Editing a Minibinder Against a Priestia Peptidoglycan-Binding Protein

The target was a peptidoglycan-binding domain-containing protein from Priestia.

Target sequence: MLIKYGDRGNQVQLIQRMLIHLGYSLFGGADGIFGSSTLKAVEAFQQALYLQVDGLVGPKTLEKLYIKFNKTMF

Starting binder: SSEAREIVEEMFANFAEGSEEAEEVFRLIRGGVPPQDMMHMLVALMDPKSETARRYVEEIEKKYGDSPKVREAVEIAKRIMSR

Computed backbone of the complex, before any changes:
């Protein structure tokens, strides 16, 4: 399962909430719409974590996002 | 934190939508497995052929396998991974 540019819904919003907590700027906030600002944030995150920079939120990117988010909450 | 747990539970629920097996795994482990290990199970179900999936499910079994519910969830996950 991959979450990507053009997707929308609650999973997108959850990803956006995590990105915002990590300090990425998103136009429109966590609006549940995977647009250009969300794509840029995912790519920046992937680059920062030495992941494949493809703008796709698959299992590896999602896990890293959650781990980093969880650390900022503690 | 409650927010971290809420996020992983919502992500798991969304992933599991339309899959009776994934829904049952979620029901079996929620409340008994900490959020970090729930996320590991979710990743395992999303990428079931990976070595990471096998390792995560084995770790959950080792940590929480005294729970009959967790043992049942692990059995379901192993069936998914073996396909």
């Amino acid at each position: 399962m991959l979450i990507k540019y053009g997707d929308r819904g609650n999973q997108v919003q959850l990803i956006q909430r995590m990105l915002i907590h990590l300090g990425y700027s998103l136009f429109g906030g966590a609006d549940g719409i995977f647009g250009s600002s969300t794509l840029k944030a995912v790519e920046a995150f992937q680059q920062a974590l030495y992941l494949q920079v493809d703008g796709l939120v698959g299992p590896k990117t999602l896990e890293k996002l959650y781990i980093k988010f969880n650390k900022t909450m503690f | 934190s409650s927010e971290a747990r809420e996020i992983v539970e919502e992500m798991f629920a969304n992933f599991a939508e339309g899959s009776e097996e994934a829904e049952e795994v979620f029901r079996l482990i929620r409340g008994g497995v900490p959020p970090q290990d729930m996320m590991h199970m979710l990743v395992a179900l999303m990428d079931p052929k990976s070595e990471t999936a096998r390792r995560y499910v084995e770790e959950i079994e080792k940590k929480y396998g005294d729970s009959p519910k967790v043992r049942e969830a692990v059995e379901i996950a192993k069936r998914i991974m073996s396909r």

All structures and all effects of sequence changes were computed, not measured.

The first round made the edit A4V in the binder's first helix, where Ala4 formed a backbone hydrogen bond with target Tyr66. The variant was predicted to bind far more loosely than the starting baseline. No reliable pose emerged, but valine's branching close to the backbone may have suited this helix poorly.

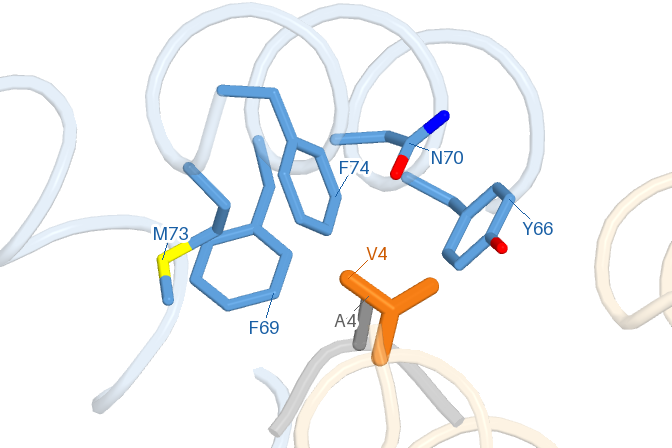
A4V near target Tyr66, Phe69 and Met73, with the old side chain gray, the new one orange and target residues blue. Dashes in these pictures mark polar contacts in a single prediction; a bond that most other predictions lack is treated as absent in the text.

E3Q replaced binder Glu3, which formed a salt bridge with target Arg17, hydrogen-bonded to His21 and rested against Phe69 and Met73. The variant lost predicted affinity. Gln3 kept only the Met73 contact, suggesting that the negative charge mattered beside the target's arginine.

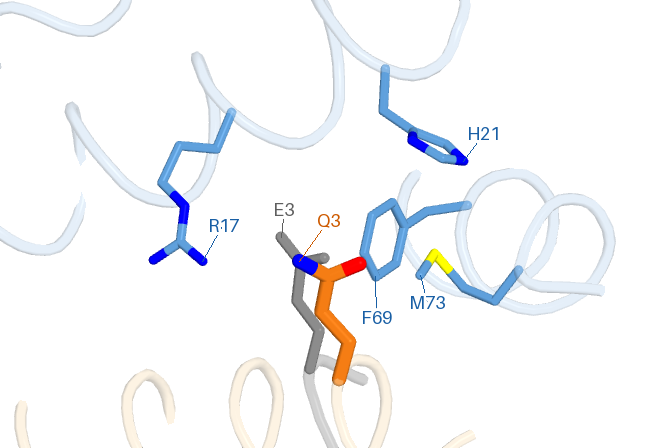
E3Q beside target Arg17 and His21.

I7L altered a first-helix residue nestled against target Met18, Tyr66 and Phe69. Checked in silico, it looked like a downgrade. Leu7 touched the same residues, but binder Glu3 lost its salt bridge to Arg17, so the different branching may have nudged the helix.

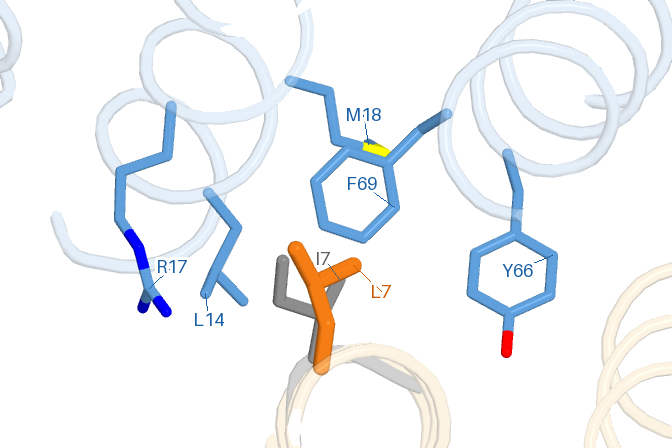
I7L with target Met18, Tyr66 and Phe69.

Further along that helix, M11L replaced a methionine touching target Leu14, Met18 and Leu62. It rendered the binder more potent in the prediction and entered the baseline. Leu11 kept Leu14 and Leu62, while binder Gln36 and Met39 gained contacts with target Tyr66 and Glu63, respectively. A shorter side chain perhaps let the third helix settle closer.

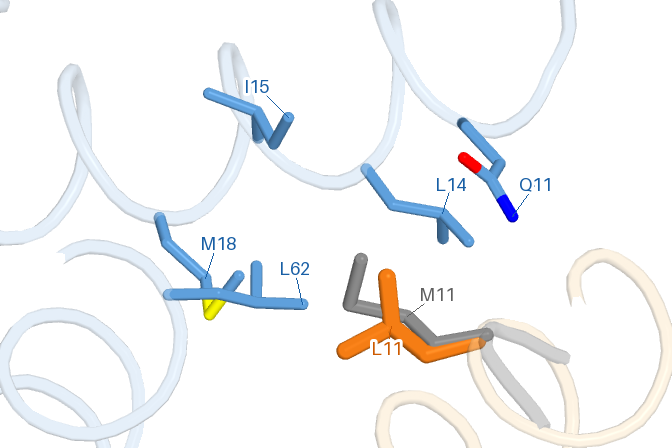
M11L among target Leu14, Met18 and Leu62.

H40K changed a third-helix histidine that only grazed target Glu63. With this edit, the binder was expected to bind more tightly, and it was carried forward. Lys40 also just brushed Glu63, and binder Gln36 left target Tyr66. The contacts did not explain the gain, though a positive charge near the glutamate may have helped.

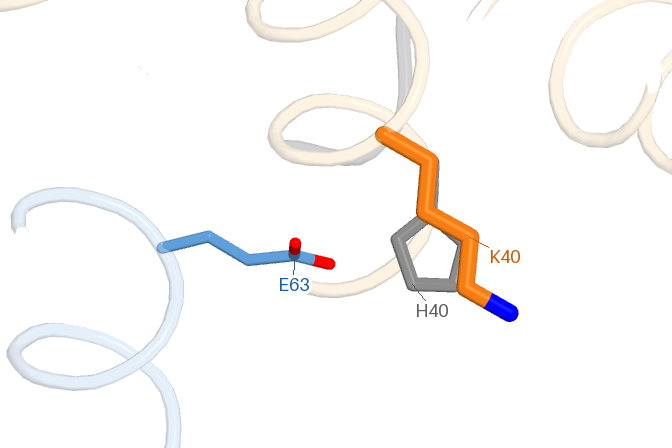
H40K near target Glu63.

L11A trimmed the binder leucine lying against target Leu14 and Leu62. The variant gained predicted affinity and became the baseline. The pose shifted, bringing Ala11 against target Tyr66, which binder Ala4 and Ile7 no longer contacted. Binder Glu3 left target Phe69 but hydrogen-bonded to His21, and Ala4 met Met73. Removing bulk probably allowed a better seating of the whole helix.

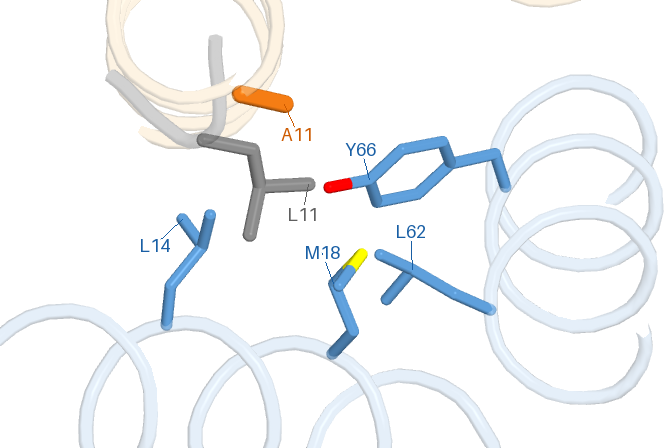
L11A with target Leu14, Leu62 and Tyr66.

R5H replaced a first-helix arginine with no lasting target contact. Computationally it looked like a wash, and the baseline stood. His5 merely skimmed target Phe74, consistent with a position outside the main interface.

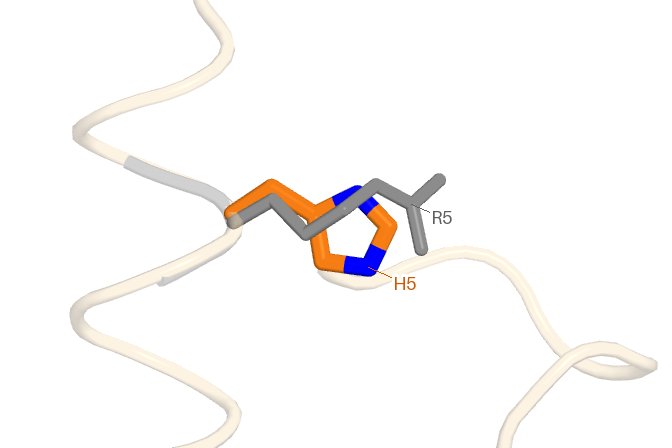
R5H, with no target residue near enough to be drawn.

In the third helix, Q36M replaced a glutamine that touched target Phe74 and made a backbone hydrogen bond with Asn70. It rendered the binder far less potent in the model. The pose moved, Met36 lay against target Tyr66 and Ile67, and binder Glu3 lost its bonds to Arg17 and His21. The nonpolar side chain may have drawn the binder into a poorer orientation.

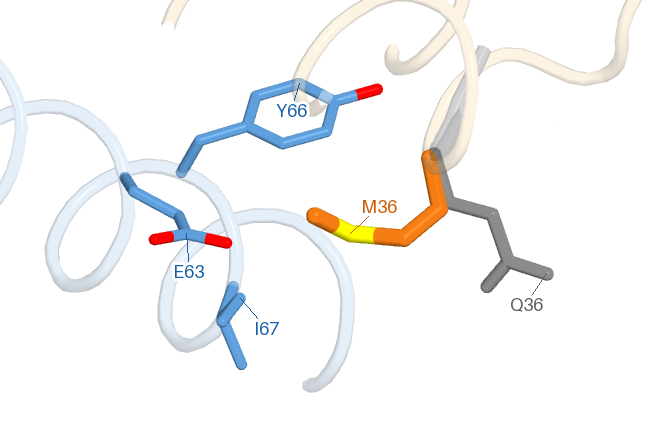
Q36M near target Tyr66 and Ile67, with the old binder superimposed on the new pose.

E3L returned to binder Glu3, then paired with target Arg17 and His21. The variant was predicted to bind more loosely. Leu3 scarcely reached Arg17. As with glutamine, losing the carboxylate was the likely cost.

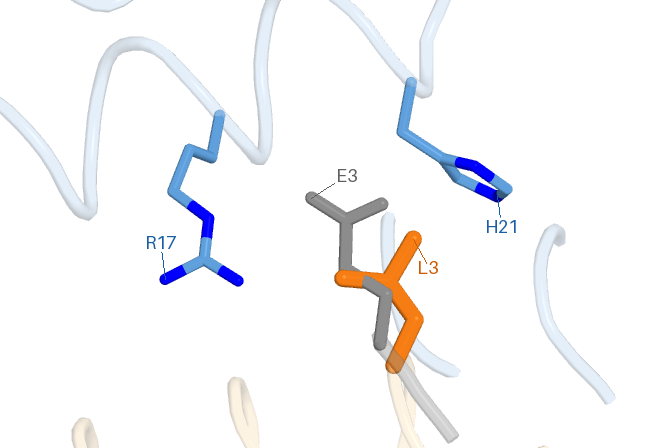
E3L beside target Arg17 and His21.

D47S changed a binder loop aspartate that sat against the like-charged target Glu63. The variant kept about the same predicted affinity and was not adopted. Ser47 hydrogen-bonded to Glu63, an apparently friendlier pairing, so the contacts left the lack of benefit unexplained.

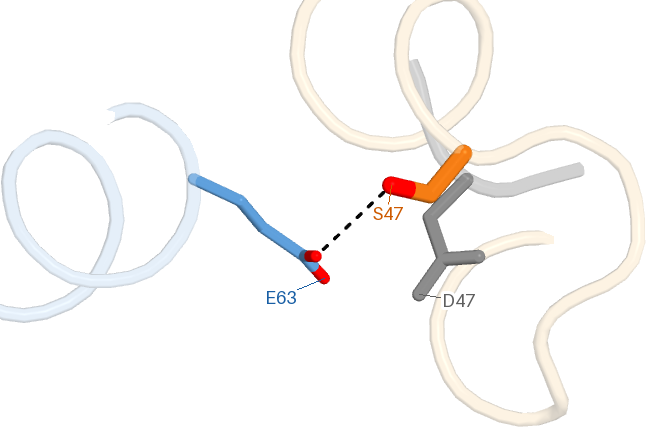
D47S next to target Glu63.

A4V was tried again in the current pose, where binder Ala4 touched target Met73 and Phe74. In silico, it looked like a large downgrade. Val4 added target Phe69, but binder Glu3 lost its salt bridge to Arg17 and Glu10 left Leu14. Valine, a weaker helix former than alanine, may have disturbed these neighbors.

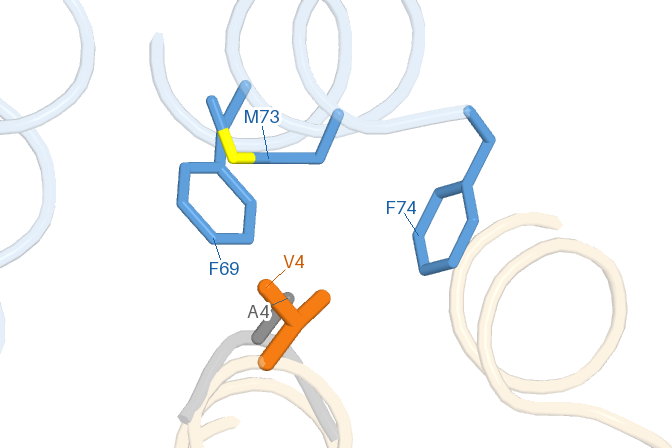
A4V with target Phe69, Met73 and Phe74.

M39S shortened a third-helix methionine resting on target Tyr66 and Asn70. It left the binder far less potent by prediction. Ser39 hydrogen-bonded to those residues and touched Phe74, while binder Ile7 lost target Met18 and Gln36 lost its bond to Asn70. The new polar bonds apparently could not replace methionine's close nonpolar fit.

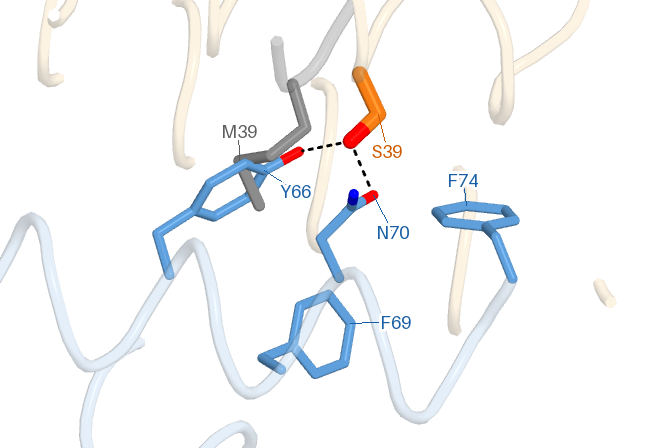
M39S with target Tyr66, Asn70 and Phe74.

Y56Q replaced a fourth-helix tyrosine that by then hardly reached target Ile67. The variant was expected to bind about as before, and the baseline was unchanged. Gln56 made no persistent contact, and binder Asp47 stopped pressing on target Glu63. The tyrosine probably contributed little in this pose.

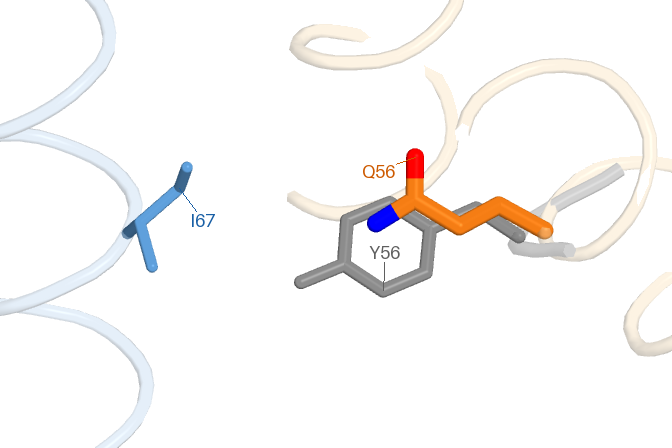
Y56Q near target Ile67.

A4N placed a polar group where binder Ala4 met target Met73 and Phe74. The variant lost much of its predicted affinity. Asn4 kept those contacts and hydrogen-bonded to the Met73 backbone, while binder Glu3 no longer lay against target His21. Like valine, asparagine favors helices less than alanine does, which may have outweighed the new bond.

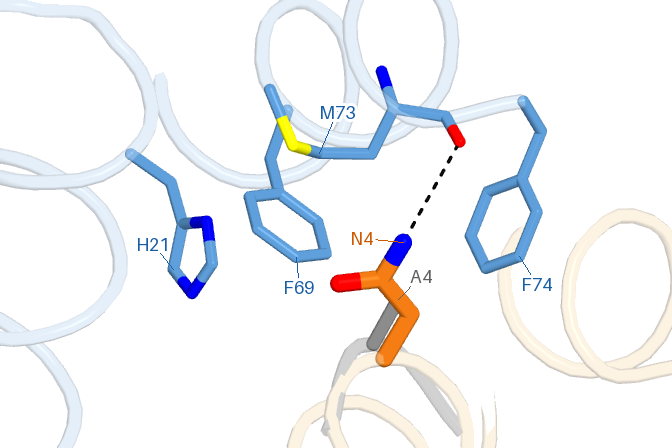
A4N with target His21, Met73 and Phe74.

M39F put an aromatic ring in place of the binder methionine on target Tyr66 and Asn70. The calculation showed a large downgrade. Phe39 retained those partners and added Phe69, so lost contacts were not the explanation. Taken with the serine result, this suggested that the site needed methionine's size and flexibility.

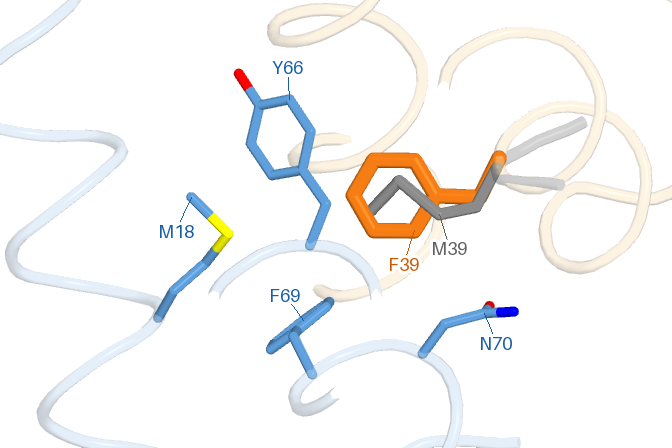
M39F among target Tyr66, Phe69 and Asn70.

A4L enlarged binder Ala4, still against target Met73 and Phe74. It rendered the binder neither more nor less potent in the prediction and was not kept. Leu4 added target Phe69, while binder Glu6 lost a salt bridge to Arg17 and Glu3 eased off His21. Size alone therefore could not explain the valine and asparagine results. Leucine may have been tolerated because, like alanine, it readily forms helices.

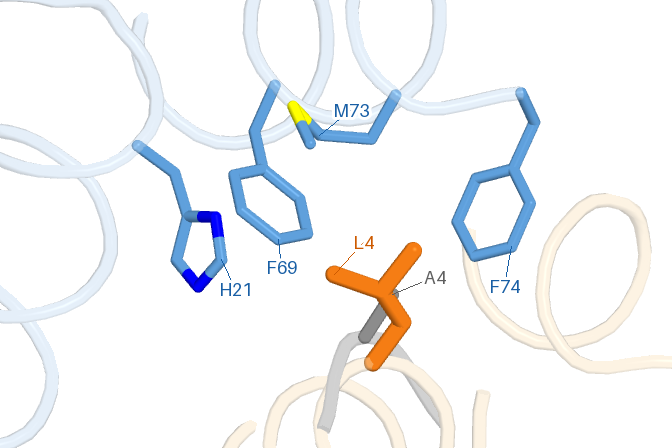
A4L with target Phe69, Met73 and Phe74.

The best design carried M11A, reached by way of leucine, and H40K. It had a confidently modelled interface and was predicted to bind far better than the starting binder.

Final binder: SSEAREIVEEAFANFAEGSEEAEEVFRLIRGGVPPQDMMKMLVALMDPKSETARRYVEEIEKKYGDSPKVREAVEIAKRIMSR

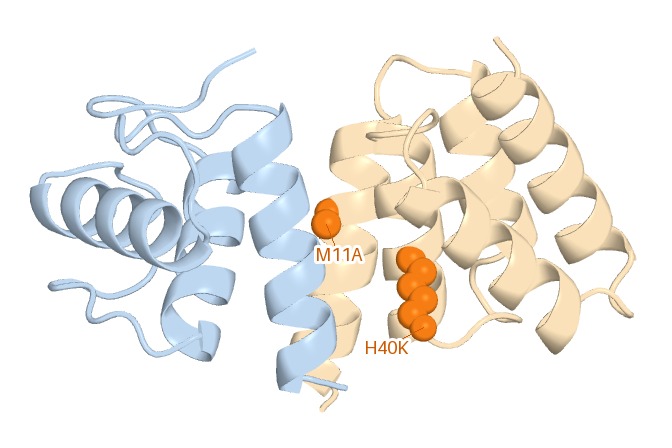
The final complex, with the target pale blue, the binder pale orange and side chains differing from the start as orange spheres.

The predictions favored a binder that used its first and third helices to cover the target's nonpolar surface. Binder Ile7 lay against target Leu14, Met18 and Phe69, and was preferred to leucine in the starting pose. Binder Ala11, Met39, Leu42 and Met46 surrounded target Tyr66. Position 11 did best with a small side chain, and position 39 with a flexible nonpolar one. Near target Met73 and Phe74, binder position 4 accepted the good helix formers alanine and leucine.

Among polar residues, the predictions favored an acid at binder position 3, facing target Arg17 and His21, with binder Glu6 and Glu10 also pairing with Arg17. They favored glutamine at 36, beside target Asn70 and Phe74, and lysine at 40, near target Glu63. The edits tried at binder positions 5, 47 and 56 made little difference. The changes to avoid were neutralizing Glu3, restoring bulk at 11, and placing valine or asparagine at 4, methionine at 36, or serine or phenylalanine at 39, even where they offered new contacts.